# Shaping a minibinder against a hemerythrin-like domain

The target is a hemerythrin-like metal-binding domain protein from an unclassified Variovorax bacterium. The site is a largely helical surface that mixes hydrophobic side chains with polar and charged ones.

Target sequence: MSDPIVLGYREMDVVHAEFDELLASAVSSDDDELAQKLDCLVEHLKLHFAMEEEWMLEGDFPPRECHAAEHAAVLQSAAEVQPMVARGNLHVGRSFIRALANWFPPHATHLDSALAAWMCKRQSGGKPLVFHRRIASID

The starting minibinder, 63 residues long: NNYPITREQAQTRLHFLRIIFKADGSEKIRRSFRSRLRKYIRVFKSNGYEEEVREAEEFLRLV

Here is the predicted structure of the unmutated complex.
């Protein structure tokens, strides 16, 4: 994570940092590691998206259907790629991981940033996160 | 569903499908893709993304 996107909602920033780490590990993986690294990355995405979707519901976030639909599309494609890699098609795995790397920055800067700002407003009564009183807890 | 998305999101959805279809053109994948592409076409039309509609319709003919 050499140039992190920091959105100001601590719990989201923590899971985004973990995504960046797992993505980098998958990008740099050897061929015999690829399936395992991809599985770890996809498992992270499942948990990461579930947390964001719970926040969207708790906060009554207006564009949650659009946000959740993008999550679902990514996960559905991931679920199709994983068995292909397990059967030895490493090329589709490498291509998918590169596509995830290209997908995440605009997703974070446009969709997740709106959610982070929304959650910060509800949490602090509209004040910046620097006055955050809740200790982040990420599973 | 006729929810707003960005043009970049529309392009990304098609890109993921192209990667997968290039690797596996089986009937199982084709069935899944037909349903997803029909849904994507409706969403892209409602957002006015005419080029992405045309691309998705061409893809649907191949699957």
């Amino acid at each position: 994570m050499s140039d992190p996107i920091v959105l100001g909602y601590r719990e989201m920033d923590v899971v985004h940092a973990e995504f960046d780490e797992l993505l980098a590990s998958a990008v740099s993986s050897d061929d015999d590691e690829l399936a395992q690294k991809l599985d770890c990355l996809v498992e992270h995405l499942k948990l990461h998206f579930a947390m964001e979707e719970e926040w969207m519901l708790e906060g009554d976030f207006p564009p949650r259907e659009c946000h959740a639909a993008e999550h679902a599309a990514v996960l559905q494609s991931a679920a199709e790629v994983q068995p292909m890699v397990a059967r030895g098609n490493l090329h589709v795995g490498r291509s998918f991981i590169r596509a995830l790397a290209n997908w995440f920055p605009p997703h974070a800067t446009h969709l997740d940033s709106a959610l982070a700002a929304w959650m910060c407003k509800r949490q602090s009564g509209g004040k910046p996160l620097v006055f955050h009183r809740r200790i982040a807890s990420i599973d | 569903n006729n929810y707003p998305i960005t043009r970049e999101q529309a392009q990304t959805r098609l890109h993921f499908l192209r990667i997968i279809f290039k690797a596996d053109g089986s009937e199982k994948i084709r069935r899944s893709f037909r349903s997803r592409l029909r849904k994507y076409i409706r969403v892209f039309k409602s957002n006015g993304y005419e080029e992405e509609v045309r691309e998705a319709e061409e893809f649907l003919r191949l699957v």

All structures and outcomes here are computed from models of the complex, not measured. Each variant changes two binder residues and is compared with the template, the best design so far.

## The N-terminal loop and the edges of the site

The first variant has phenylalanine in place of Tyr3 and leucine in place of Phe33, and predicted binding is stronger. Without its hydroxyl, the loop's ring still lies against target Cys66 and Ala69 and now reaches Glu65. Leu33, like its predecessor, only grazes target Glu80. Meanwhile, binder Phe16 gains contact with target Leu100 and Trp103. Either change could be responsible, and both enter the template.

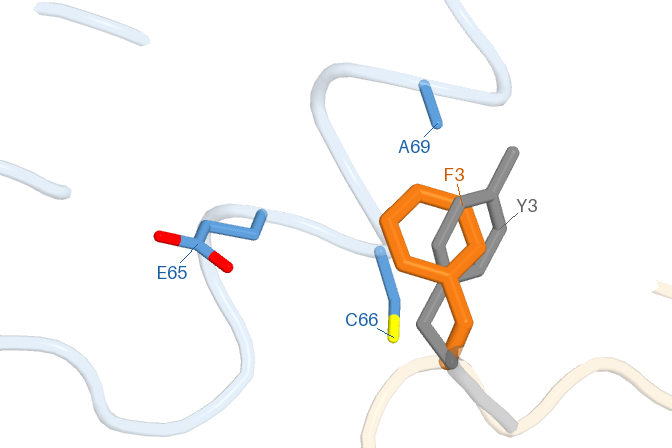
Phenylalanine (orange) in place of Tyr3 (gray), beside target Glu65, Cys66 and Ala69 (blue). Dashes in these pictures mark polar contacts in a single prediction; the discussion ignores those that don't recur across predictions.

Tyrosine back in place of Phe3, with glutamate in place of Ala23, is expected to reduce affinity sharply. No reliable pose emerges. Since the starting design accommodates Tyr3, suspicion falls on Glu23, which puts a charge where a methyl group met the target's nonpolar Val92.

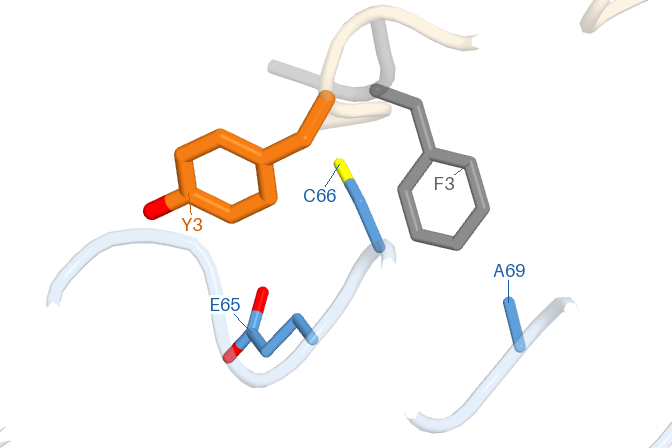
Tyrosine in place of Phe3, overlaid on the template's pose near target Glu65, Cys66 and Ala69.

With methionine in place of Gln9 and glutamate in place of Asp24, predicted binding is about the same. Met9 trades a hydrogen bond to target Glu70 for packing against Leu111. Glu24, one carbon longer than aspartate, keeps both the contact with target Met84 and the salt bridge to Arg87. The template stays as it is.

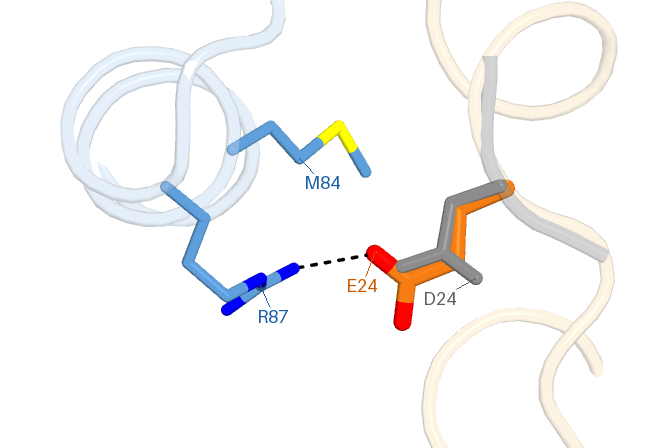
Glutamate in place of Asp24, with target Met84 and Arg87.

## The face of the first helix

Methionine in place of both Phe16 and Ile19 makes predicted binding much weaker, and the model cannot place the binder with confidence. In the template, Phe16 nestles among target Ser77, Phe96, Ala99, Leu100 and Trp103, while Ile19 rests on Ser95. Methionine is hydrophobic too, but its flexible chain may be a poor substitute for a flat ring or a branched shape.

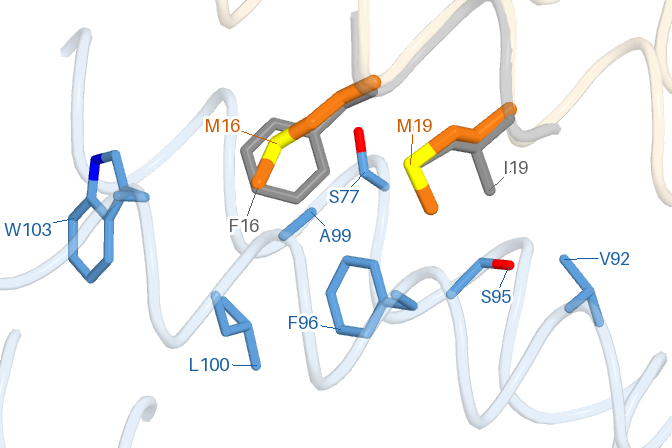
Methionines in place of Phe16 and Ile19, overlaid on the template's pose near target Ser95, Phe96 and Trp103.

Glutamate in place of Gln9 and tyrosine in place of Phe21 are expected to lower affinity greatly. The binder shifts, and Glu9 only brushes target His110, giving up the hydrogen bond to Glu70. Losing that bond was tolerated in the Met9 variant, so repulsion between the two glutamates is a likelier explanation. Neither ring at binder position 21 makes a lasting target contact.

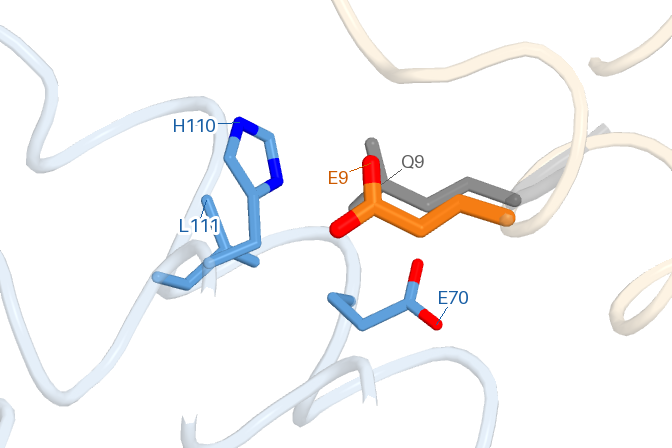
Glutamate in place of Gln9, with target Glu70, His110 and Leu111.

Predicted binding is far weaker with glutamate in place of Arg13 and phenylalanine in place of Ala23. No dependable pose is found. Arg13 formed a salt bridge with target Glu70, which a glutamate would repel, and a bulky ring may not fit where alanine sat against target Val92.

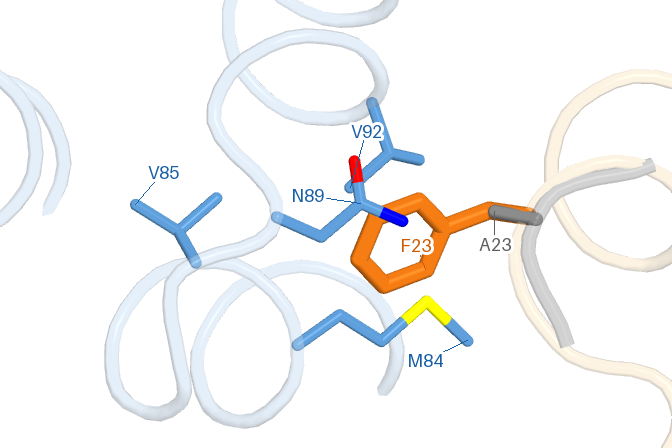
Phenylalanine in place of Ala23, overlaid on the template's pose near target Met84, Val85, Asn89 and Val92.

## Where both helices meet the target

A variant with valine in place of Ile20 and threonine in place of Arg36 is expected to reduce affinity severely. Its placement is uncertain, but the template shows what is at stake. Ile20 lies against target Ser77, Glu80 and Val81. Arg36 forms a salt bridge with target Glu80, leans on Gln76, and hydrogen-bonds to Ser77 and the Ala73 backbone. Both replacements are shorter, and threonine has no charge to offer.

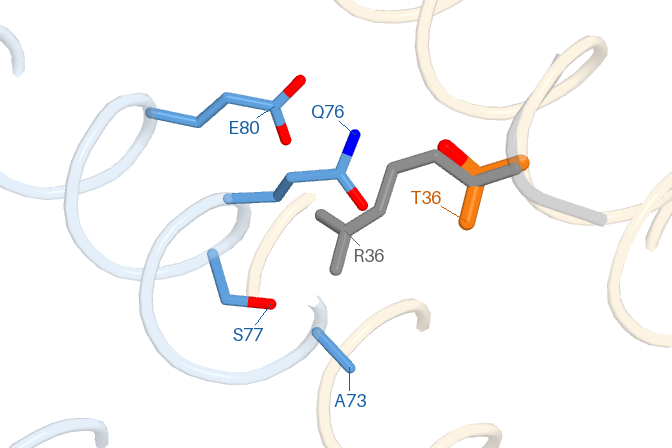
Threonine in place of Arg36, overlaid on the template's pose near target Ala73, Gln76, Ser77 and Glu80.

Valine in place of Ile29 and alanine in place of Leu33 leave predicted binding much weaker. Val29 scarcely reaches target Met84, against which isoleucine packed, and Ala33 loses leucine's light touch on Glu80. These losses look small for so large an effect, though smaller side chains might also loosen the binder's own packing.

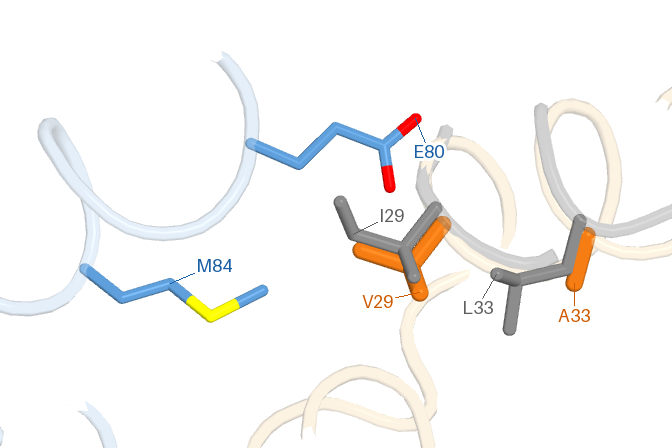
Valine in place of Ile29 and alanine in place of Leu33, with target Glu80 and Met84.

With lysine in place of Arg13 and tyrosine in place of Phe16, predicted binding is again far weaker. Although both changes are conservative, no convincing pose results. Lysine keeps the charge but lacks the forked tip with which arginine can engage target Glu70, and tyrosine brings a hydroxyl into a mostly nonpolar patch.

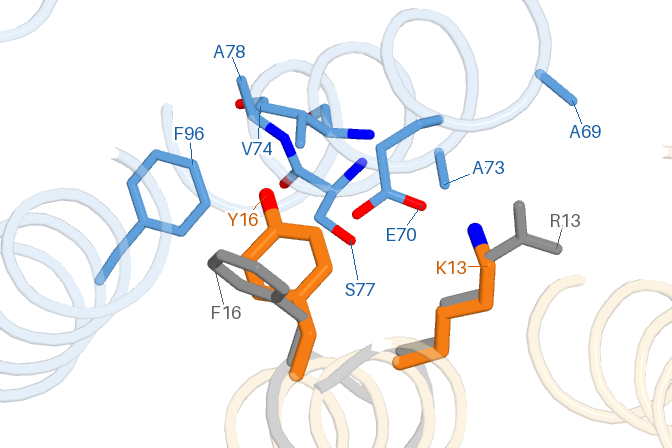
Lysine in place of Arg13 and tyrosine in place of Phe16, overlaid on the template's pose near target Glu70, Val74 and Phe96.

## The rim of the aromatic patch and the second helix

Histidine in place of Thr12, together with glutamate in place of Lys28, is expected to enhance affinity. Threonine touched only target Trp103. Histidine keeps that contact, adds packing against Asn102 and hydrogen-bonds to its backbone, as suits a ring that is both aromatic and polar. Binder position 28 has no regular target contact before or after, although an indirect contribution remains possible. Both changes are carried forward.

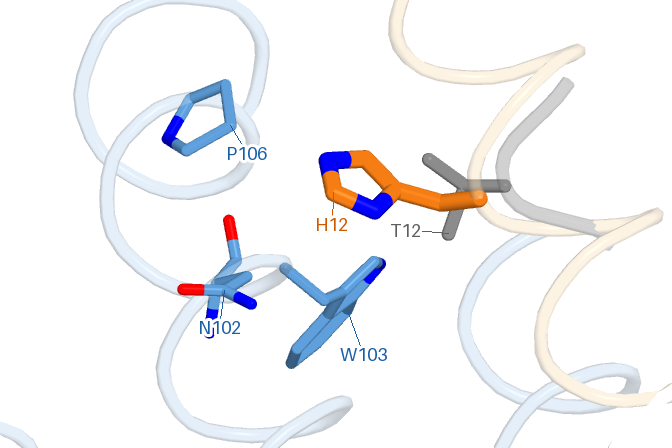
Histidine in place of Thr12, with target Asn102, Trp103 and Pro106.

Predicted binding becomes much weaker with valine in place of Leu17 and glutamate in place of Tyr40. The old residues only skimmed target Ser77 and Ala73, respectively, and the new ones make no lasting contact. However, the binder shifts, and its Arg36 loses the hydrogen bond to the target's Ala73 backbone. Residues at the fringe may thus help position those that do more.

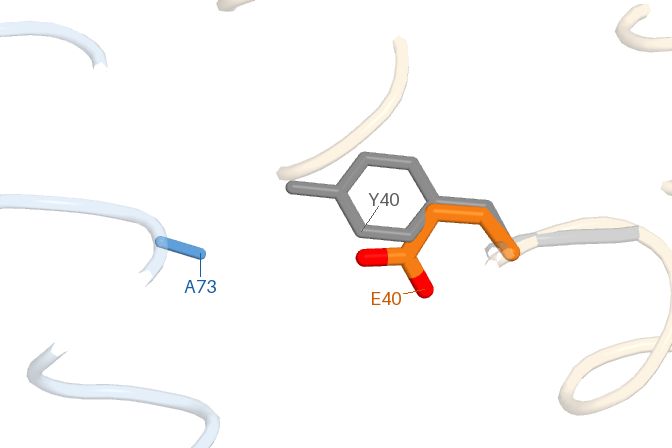
Glutamate in place of Tyr40, with target Ala73.

## The centre of the site and its flanks

Tyrosine in place of Phe16 and glutamate in place of Ile20 are expected to cut affinity sharply. The binder adopts a different pose, in which Tyr16 keeps target Ser77 and Trp103 but exchanges Phe96, Ala99 and Leu100 for Ala73 and Val74. Glu20 hydrogen-bonds to target Ser77 and gives up isoleucine's packing. A carboxylate is probably unwelcome beside the target's acidic Glu80 and nonpolar Val81.

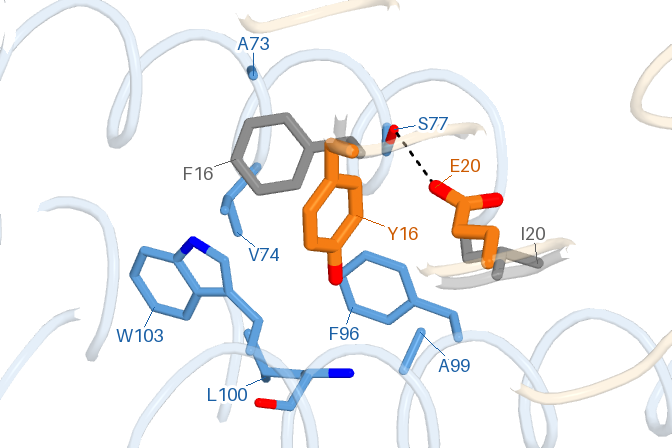
Tyrosine in place of Phe16 and glutamate in place of Ile20, with the template overlaid on the new pose near target Ser77, Phe96 and Trp103.

Phenylalanine in place of Gln9, paired with methionine in place of Ile19, gives far weaker predicted binding. The model settles on no trustworthy pose. A rigid ring may crowd target Glu70, where glutamine rested. Met19 has also appeared in another much weaker variant, so isoleucine's fit against target Ser95 may matter, but neither variant separates the causes.

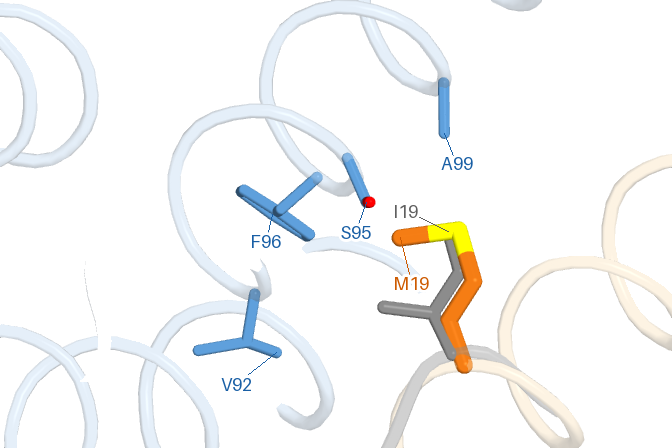
Methionine in place of Ile19, overlaid on the template's pose near target Val92, Ser95, Phe96 and Ala99.

With isoleucine in place of Glu8 and histidine in place of Tyr40, predicted binding is stronger. Ile8 lies against target Pro106 as glutamate did, plausibly giving that nonpolar ring a better-matched neighbour. His40 loses the faint contact with target Ala73. Binder His12 also stops packing on target Asn102, and binder Ser32 drops a hydrogen bond to Gln76, so added contacts do not explain the gain. This variant becomes the template.

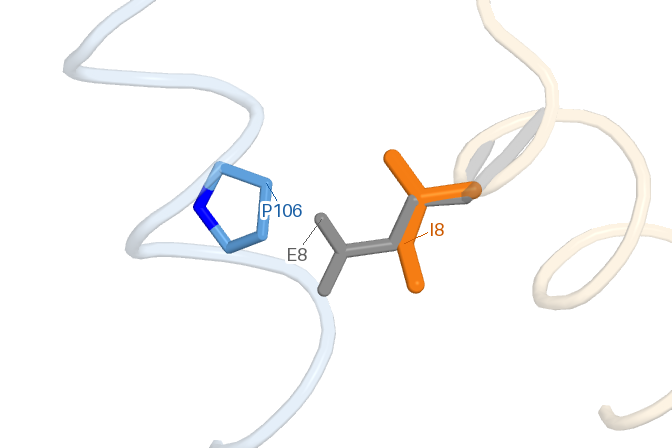
Isoleucine in place of Glu8, with target Pro106.

Histidine in place of Phe16 and glutamate in place of Arg36 are expected to reduce affinity heavily. The pose is left unresolved. Histidine offers a smaller, more polar ring to the patch around target Phe96, while Glu36 would replace arginine's salt bridge and hydrogen bonds with a like charge facing target Glu80.

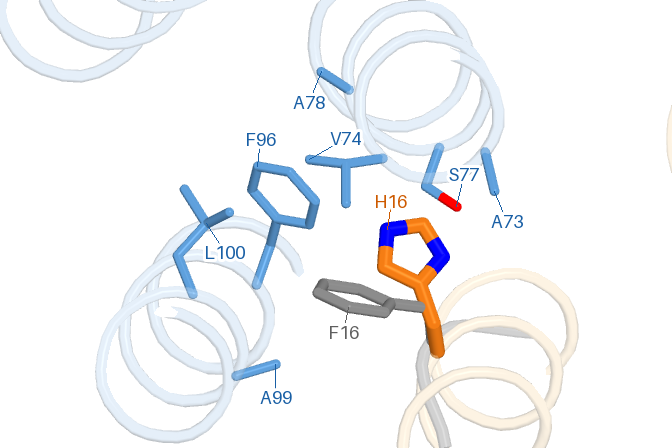
Histidine in place of Phe16, overlaid on the template's pose near target Val74, Ser77, Phe96 and Leu100.

Much weaker predicted binding follows from asparagine in place of Phe16 and glycine in place of Ser32. Again there is no reliable placement. Asparagine is probably too small and polar to cover the surface under phenylalanine. Glycine cannot make serine's hydrogen bond to target Glu80, and it tends to destabilize helices.

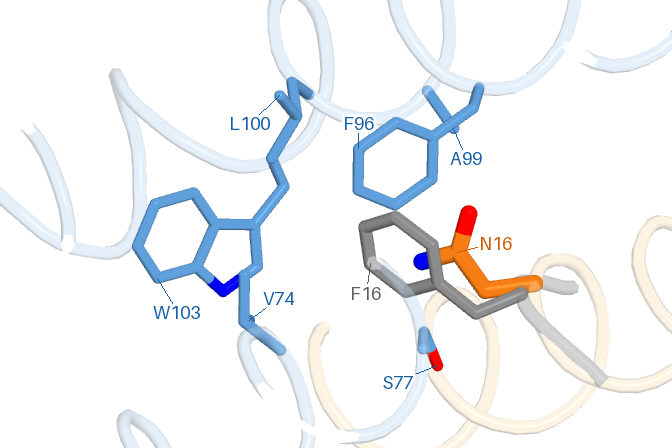
Asparagine in place of Phe16, overlaid on the template's pose near target Phe96, Leu100 and Trp103.

Tyrosine in place of Arg13 and arginine in place of Ile19 make predicted binding far weaker. The salt bridge to target Glu70 and the packing on Ser95 disappear as the binder docks elsewhere. Tyr13 meets target Leu47, Met51 and Glu54, and Arg19 pairs with target Glu18. These new contacts apparently do not make up for leaving the original site.

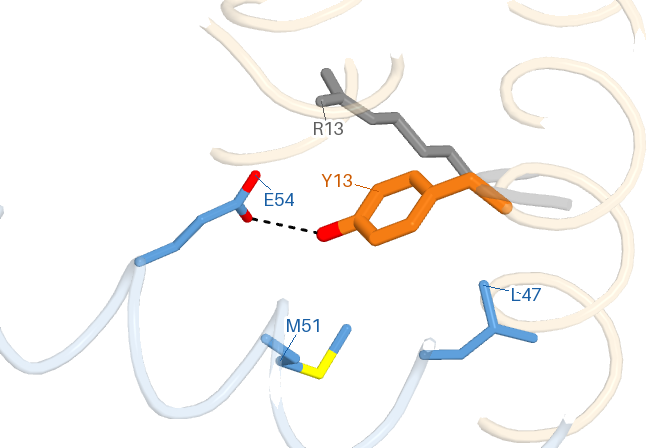
Tyrosine in place of Arg13, with the template overlaid on the new pose near target Leu47, Met51 and Glu54.

## What the target asks of a binder

The best design carries Phe3, Ile8, His12, Glu28, Leu33 and His40. Its interface is modelled with confidence, and its predicted binding is far stronger than that of the starting design.

Final sequence: NNFPITRIQAQHRLHFLRIIFKADGSEEIRRSLRSRLRKHIRVFKSNGYEEEVREAEEFLRLV

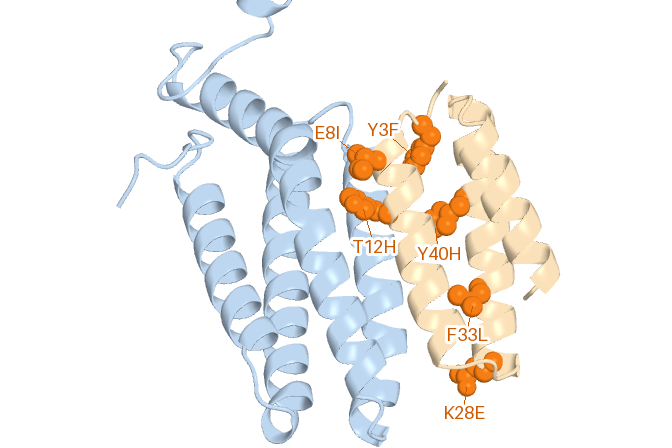
The final complex, with the target pale blue, the binder pale orange and side chains that differ from the start as orange spheres.

Because changes come in pairs, single-position preferences remain inferences. The predictions favor a hydrophobic centre, with binder Phe16 against target Phe96, Leu100 and Trp103, supported by branched isoleucines at binder positions 19, 20 and 29 and a small alanine at 23. Every variant that replaces Phe16, even with tyrosine, is predicted to bind far more weakly.

Around that centre, the models favor complementary polar groups: binder Arg13 for target Glu70, binder Arg36 and Ser32 for target Glu80, and an acidic residue at binder position 24 for target Arg87. At the rim, the favored design sets Phe3 by target Cys66, Ile8 by target Pro106 and His12 by target Trp103.

The predictions argue against placing negative charge opposite the target's glutamates, adding polar groups to the hydrophobic centre, putting bulk or charge at binder position 23, and trimming the nonpolar side chains that support the interface.